Variants of a minibinder against ribosome-binding factor A

Target, ribosome-binding factor A from the Patescibacteria group: MSRRIEQLNEQLKEQLANLIIKEVALDNGLITVCFVNCSTDLKHAKIAISILPDKFGPSVLKKLRKLSGLFSRELKNKLKIRQIPRFHWVLDKTESRAAEIEDIIKKIKEEEI

Starting binder: PDAYDAVLAEFRRKTDSPRAKRYAAEIVAAARRKGVSPAFTEFYLRHLLNNPKALDKARKVILQEIEAQ

The predicted pose of the binder on its target:
């Protein structure tokens, strides 16, 4: 079960990244699939994404949610599995927040009097 | 060897793609020049690493973000 889930997580991450490149035109922006976590019953998948520039996050999430049906149909055909989990798209801000905090600390040190 | 050199070295261990390695070196050089922290540089390089089929676009967007700093 957990090995099957890990394999599915990896497959979904790769295939969703490819579909996003193909289906979501974001001029001067980049959408990255950070990780995929399927539920143990395989009915739900959390898809964490990061977006550059960060300000496009909400609009990209809205587009991805609208495209979930298309992605599910495409992946069902490619992966030849009976059921594709329902997609739950979230922004992954953990790494961006940590890097942002460190950048603020650096600027404070450079400006100390 | 400074923190930027360490960030680039770590990226090079994670991929065999010569083009990804070249783009990472460009990104690190731009980040150092613009004063983007090593931590933020590593964040940008994760975007590059996780987009192996869109390296040219990733490079373009990342460099635009750095130059806007």
């Amino acid at each position: 079960m957990s090995r099957r889930i890990e394999q599915l997580n990896e497959q979904l991450k790769e295939q969703l990244a490819n579909l996003i490149i193909k289906e979501v035109a974001l001029d001067n922006g980049l959408i990255t699939v950070c990780f995929v976590n399927c539920s143990t019953d395989l009915k739900h998948a959390k898809i964490a994404i990061s977006i550059l520039p960060d300000k496009f996050g909400p609009s990209v999430l809205k587009k991805l949610r609208k495209l979930s049906g298309l992605f599910s149909r495409e992946l069902k055909n490619k992966l030849k599995i009976r059921q594709i989990p329902r997609f739950h798209w979230v922004l992954d801000k953990t790494e961006s927040r940590a890097a942002e905090i460190e950048d603020i600390i650096k600027k404070i040190k450079e400006e100390e009097i | 060897p400074d923190a930027y050199d360490a960030v680039l070295a770590e990226f090079r261990r994670k991929t065999d793609s010569p083009r990804a390695k070249r783009y990472a070196a460009e990104i690190v050089a731009a980040a150092r020049r613009k004063g983007v922290s090593p931590a933020f540089t590593e964040f940008y390089l994760r975007h590059l690493l996780n987009n192996p089929k869109a390296l040219d676009k990733a490079r373009k967007v990342i460099l635009q973000e750095i130059e806007a700093q």

All structures and binding changes here were predicted by a model, and none was measured.

1. A58W enlarged a residue on binder helix 4 that lay against target Leu30. The mutation was annotated as strongly reducing predicted affinity. The variant could not be placed reliably on the target, which suggested that there was too little room for an indole ring. The starting design remained the incumbent.

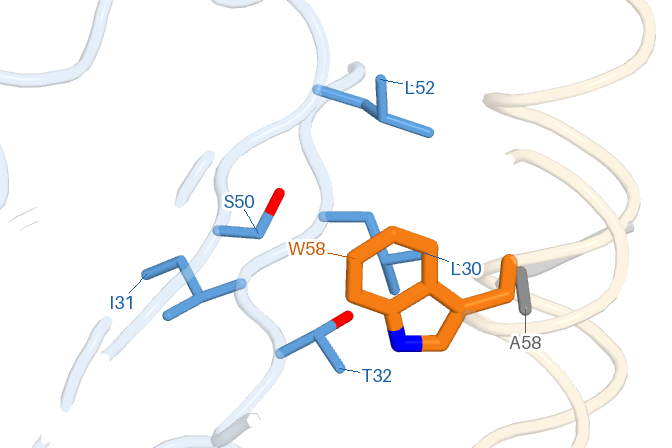
A58W laid onto the earlier pose, with the old side chain gray, the new one orange, and target residues including Leu30, Thr32 and Leu52 blue. Throughout, dashed lines are the polar contacts of just the one model drawn; some don't hold up in repeat predictions, and the text doesn't count them.

2. V61S replaced a helix 4 valine that touched target Asn28, Gly29, Leu30 and Leu52. In this variant, the binder's predicted hold on the target was weaker. Ser61 reached only Leu30, so a small polar side chain probably left part of the hydrophobic patch uncovered. Val61 stayed.

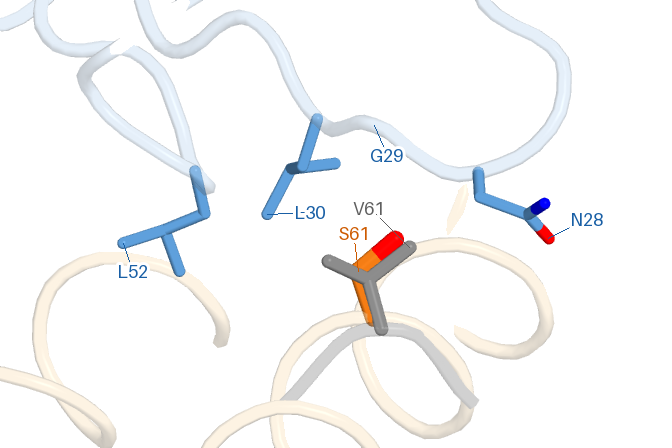
V61S with target Asn28, Gly29, Leu30 and Leu52.

3. F43Q changed binder helix 3, where the phenylalanine rested on target Leu52, Glu95 and Ser96. The predicted outcome for binding was a large decline. No dependable complex emerged, and the mutation was dropped. A polar amide may have been costly to bury at this site.

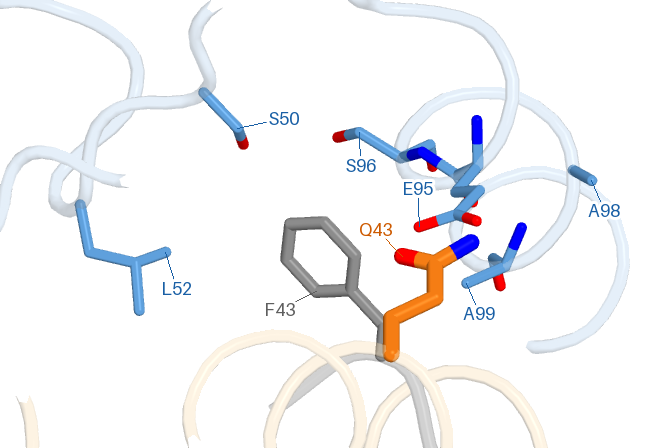
F43Q laid onto the earlier pose, near target Leu52, Glu95 and Ser96.

4. N51Y replaced a binder loop asparagine that hydrogen-bonded to target Thr32. According to the structural model, predicted binding decreased. Tyr51 met target Ile21 and Leu30 and bonded to the Ile31 backbone, but the binder shifted, and its Phe40 left target Ala99 and Asp103. The new contacts apparently did not repay the lost ones, and Asn51 stayed.

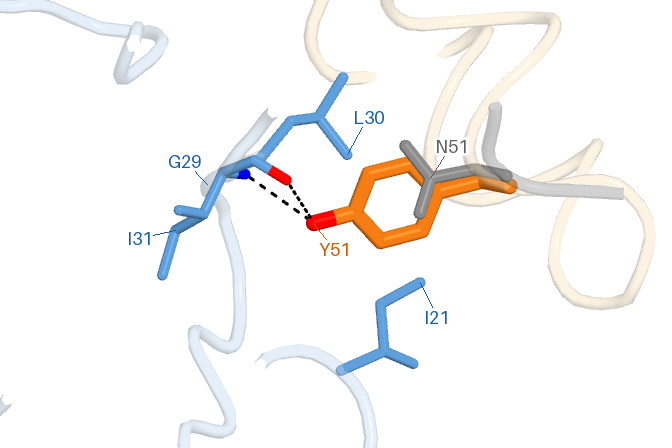
N51Y with target Ile21, Leu30 and Ile31.

5. G35D added a charge at a binder loop position that only grazed target Lys106. The computed annotation was affinity-neutral. Asp35 found no lasting partner, which fitted a position outside the interface. Binder Arg46 lost its salt bridge to target Glu95 at no evident cost, and the incumbent stood.

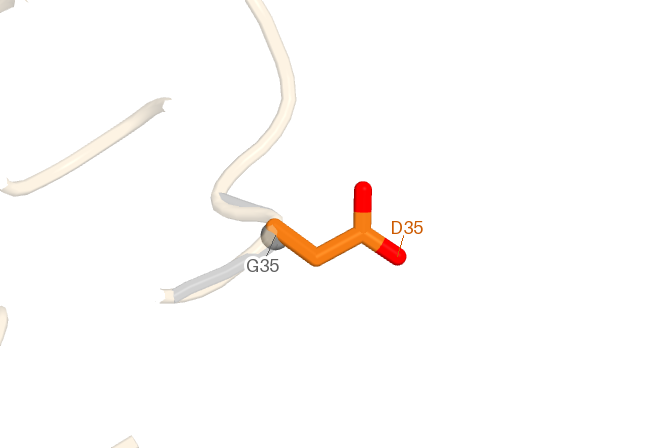
G35D, with no target residue near enough to be drawn.

6. Y44E replaced a helix 3 tyrosine that leaned on target Leu52. The variant's modelled hold on the target was much weaker. Glu44 still touched Leu52, but the binder moved, and its Phe40 and Phe43 lost contacts. A carboxylate was probably a poor substitute for a ring against leucine, so Tyr44 remained.

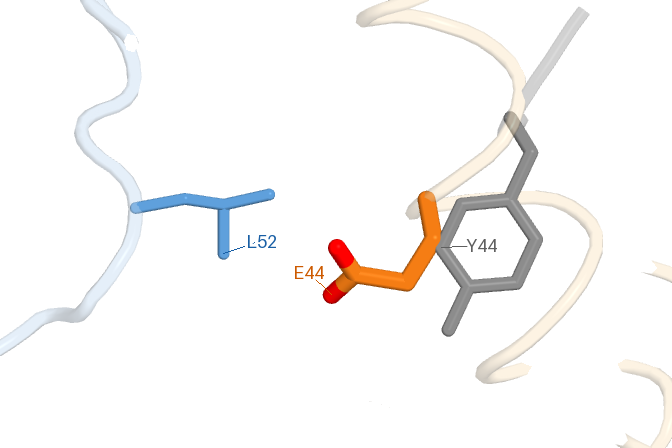
Y44E beside target Leu52.

7. N51L put a nonpolar side chain of similar size in place of the loop asparagine bonded to target Thr32. The outcome was a steep decline in predicted binding. Leu51 touched target Leu30 and Thr32 in a shifted pose but could not form the hydrogen bond, which likely mattered more than the added packing. The mutation was discarded.

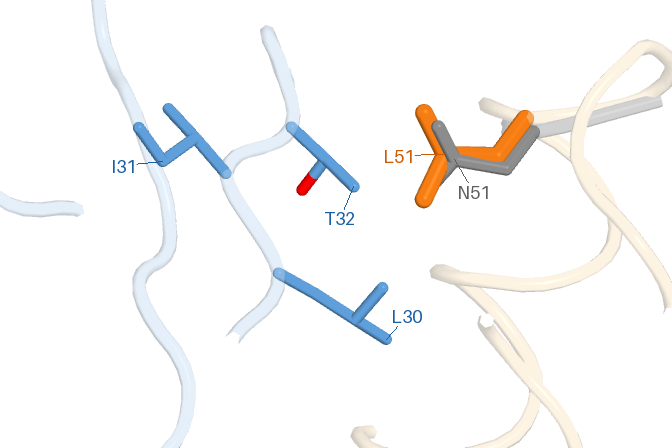
N51L with target Leu30, Ile31 and Thr32.

8. H47F replaced a helix 3 histidine that contacted target Leu30 and Leu52 and hydrogen-bonded to Thr32 and Ser50. The model predicted decreased binding. Phe47 kept much of the packing and also reached target Ile51, but it offered no hydrogen bonds. The target's hydroxyls seemed to need the ring nitrogens, and His47 was retained.

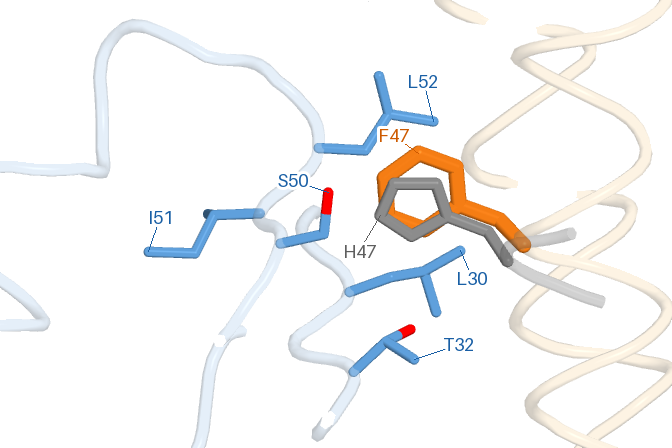
H47F with target Leu30, Thr32, Ser50 and Leu52.

9. N50L changed a helix 3 asparagine that sat against target Thr32 without a hydrogen bond. The prediction marked it as affinity-enhancing. Leu50 touched the same threonine, and binder Arg46 gained a salt bridge to target Asp92. Leucine plausibly covered this strand surface without the cost of stripping water from an amide. The variant became the incumbent.

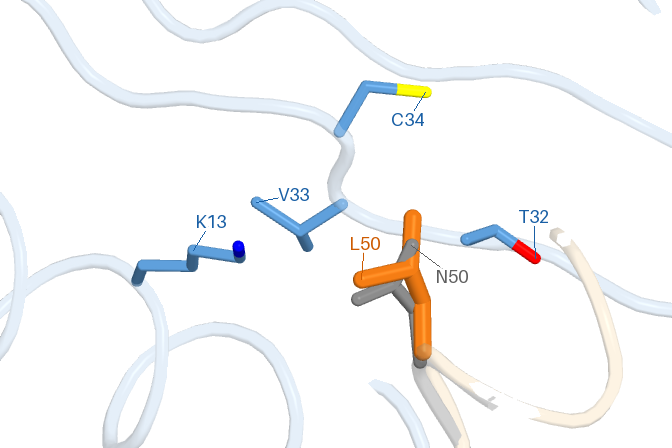
N50L with target Lys13, Thr32 and Cys34.

10. F43L removed the helix 3 ring that, in the new incumbent, touched target Leu52. The binder's predicted hold was essentially unchanged. Leu43 lay against target Glu95 instead, suggesting that a nonpolar side chain here did not have to be aromatic. The mutation was not carried forward.

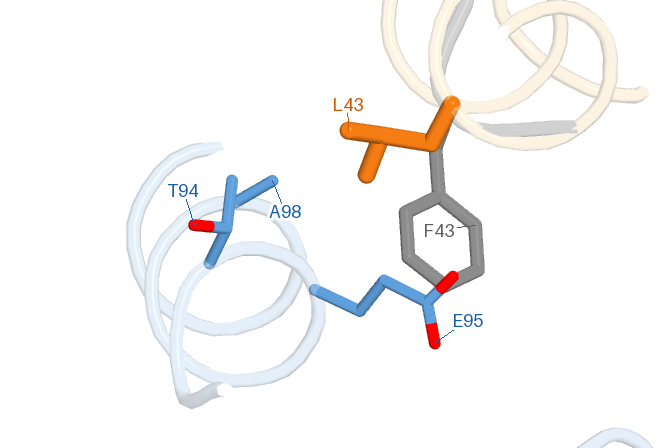
F43L with target Thr94, Glu95 and Ala98.

11. N51L was made again, now beside binder Leu50, where the loop asparagine still bonded to target Thr32. The computed result was a large decline in binding. Leu51 contacted target Leu30 and Thr32 with no changes elsewhere, which pointed more directly to the missing hydrogen bond. The incumbent stood.

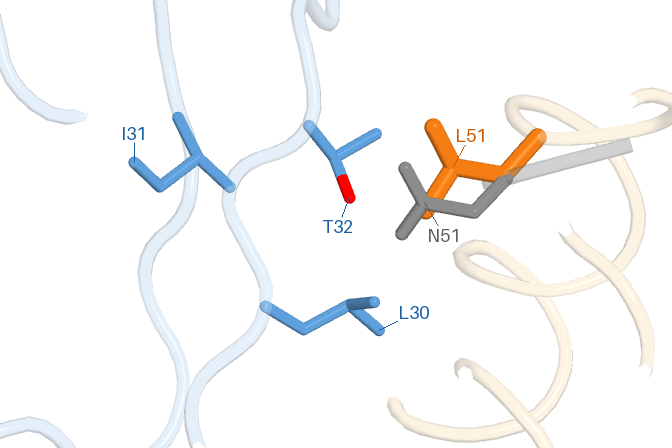
N51L near target Leu30, Ile31 and Thr32.

12. E42R reversed the charge of a helix 3 residue that had no consistent contact with the target. According to the model, expected binding increased. Arg42 formed a salt bridge with target Glu102, while the bridge from binder Arg46 to target Asp92 disappeared. A positive charge probably suited the target's acidic helix better than a negative one. E42R joined N50L in the incumbent.

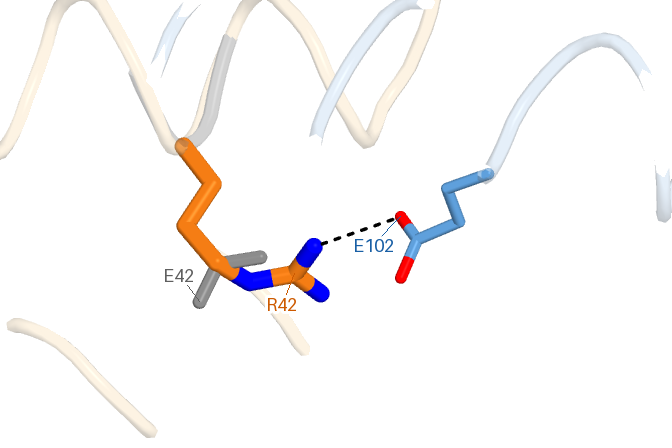
E42R with target Glu102.

13. L50Y placed an aromatic ring on helix 3 where leucine covered target Thr32. The predicted annotation was affinity-reducing. Tyr50 still met Thr32, and binder Arg46 gained a salt bridge to target Glu95, so the contacts did not explain the loss. Tyrosine may have been too bulky or too polar. Leu50 stayed.

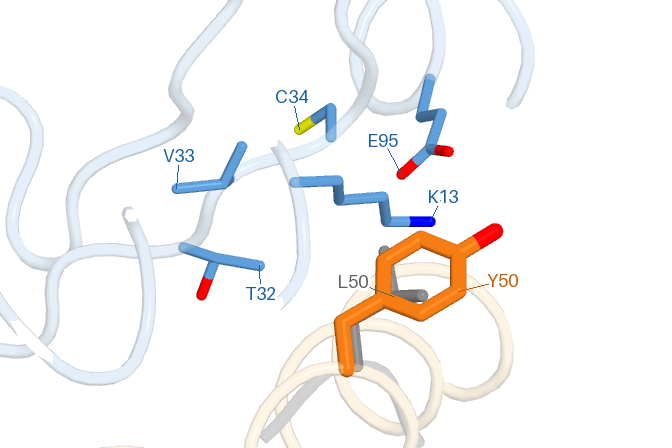
L50Y with target Lys13, Thr32, Cys34 and Glu95.

14. N51F exchanged the loop amide bonded to target Thr32 for a phenyl ring. In this variant, the computed hold on the target was far weaker. Phe51 lay on target Leu30, and binder His47 lost both its packing and its hydrogen bond with target Ser50. The ring apparently disturbed a neighbouring polar contact as well as removing the local one, and it was not kept.

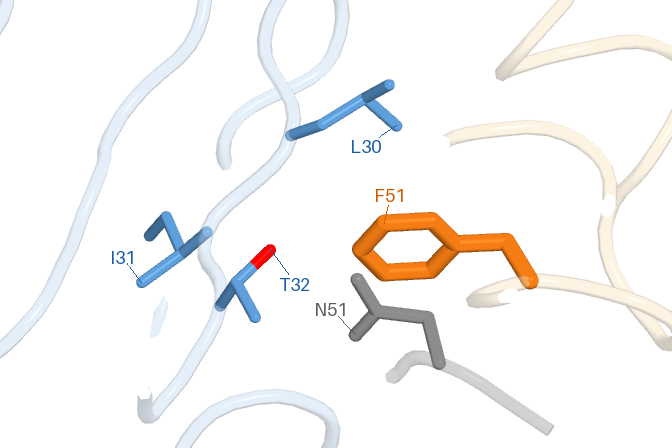
N51F with target Leu30, Ile31 and Thr32.

15. R46H shortened a helix 3 side chain that touched target Cys34 and Glu95. The predicted outcome was no appreciable change in binding. His46 kept only the Glu95 contact, so arginine's length and charge seemed to contribute little here. The incumbent retained Arg46.

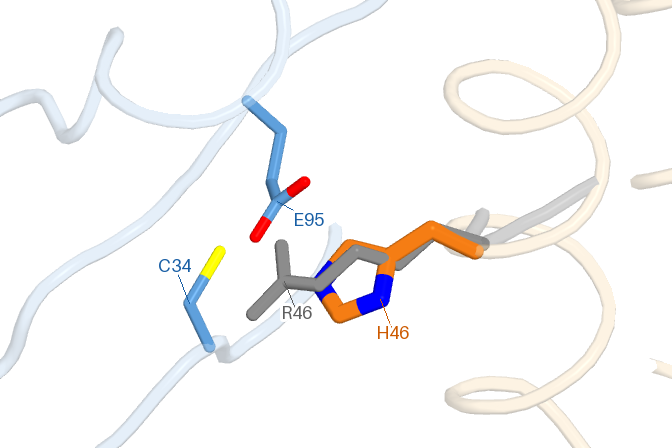
R46H with target Cys34 and Glu95.

16. F43V put a small branched residue on helix 3, where the incumbent's phenylalanine touched target Leu52, Glu95 and Ser96. The structural model predicted increased binding. Val43 touched only Glu95, while binder Phe40 gained contact with target Ser96. Valine may have let the helices settle together better than phenylalanine or leucine did, without glutamine's polarity. F43V entered the incumbent.

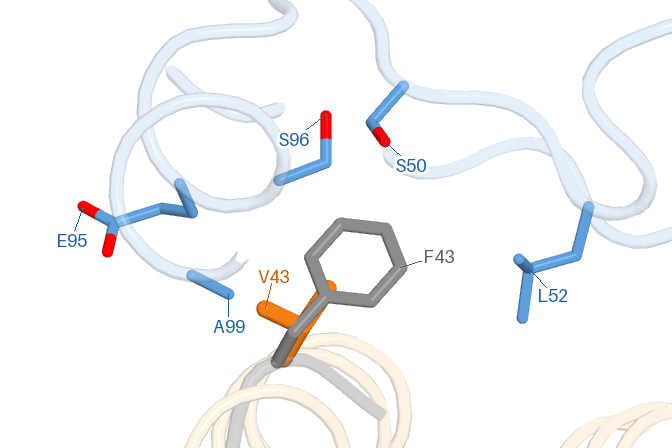
F43V with target Leu52, Glu95 and Ser96.

17. N51Y was repeated on the updated incumbent, again replacing the loop's hydrogen-bond partner for target Thr32. It was annotated as sharply reducing predicted affinity. Tyr51 touched only target Leu30 and lacked the backbone bond seen in variant 4, which may explain the heavier penalty. Asn51 remained.

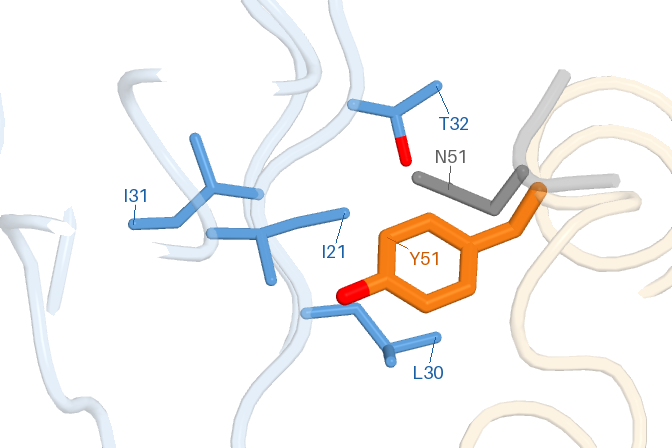
N51Y with target Ile21, Leu30, Ile31 and Thr32.

18. A58V modestly enlarged the helix 4 alanine facing target Leu30. The binder's predicted hold was much weaker. Val58 still touched Leu30, but binder Ala54 parted from target Ile21, and binder Val61 from target Leu52. As with tryptophan, the extra bulk probably kept helix 4 from sitting close. Ala58 stayed.

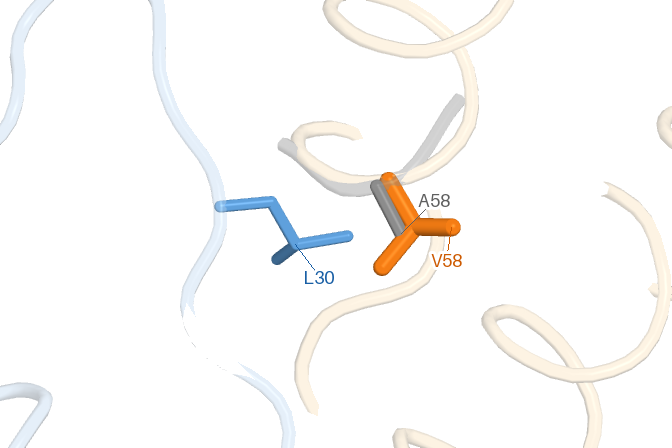
A58V beside target Leu30.

The best design was variant 16, which carried E42R, F43V and N50L. It was predicted to bind far better than the start, with a confidently modelled interface.

Final binder: PDAYDAVLAEFRRKTDSPRAKRYAAEIVAAARRKGVSPAFTRVYLRHLLLNPKALDKARKVILQEIEAQ

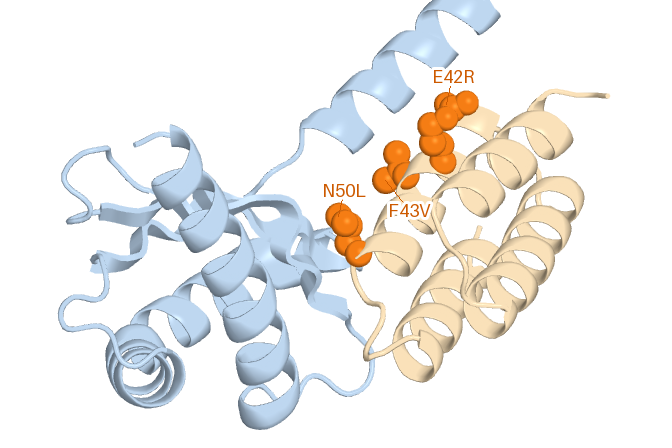
The final complex, with the target pale blue, the binder pale orange, and the side chains that differ from the start as orange spheres.

The predictions favored a binder that covered the target's strand residues Leu30 and Leu52 while satisfying the hydroxyls beside them. Binder His47 hydrogen-bonded to target Thr32 and Ser50, and binder Asn51 to target Thr32. Every nonpolar or larger aromatic replacement tried at these positions lowered predicted binding. Around them, the binder did best with a ring at Tyr44, a very small side chain at Ala58, and aliphatic residues at Leu50 and Val61.

Along the target's acidic helix, the predictions favored a small nonpolar residue at binder position 43 and arginine over glutamate at 42, although the salt bridge to target Glu102 did not persist in the final model. Binder Ala39 and Phe40 also lay on this helix, and binder Lys57 bonded to the backbone of target Leu26 and Gly29, but these were never varied. Binder positions 35 and 46 tolerated the mutations tried. The changes to avoid in the binder were lost hydrogen bonds at 47 or 51, added bulk at 58, tyrosine in place of Leu50, and polar or charged replacements at 43, 44 or 61.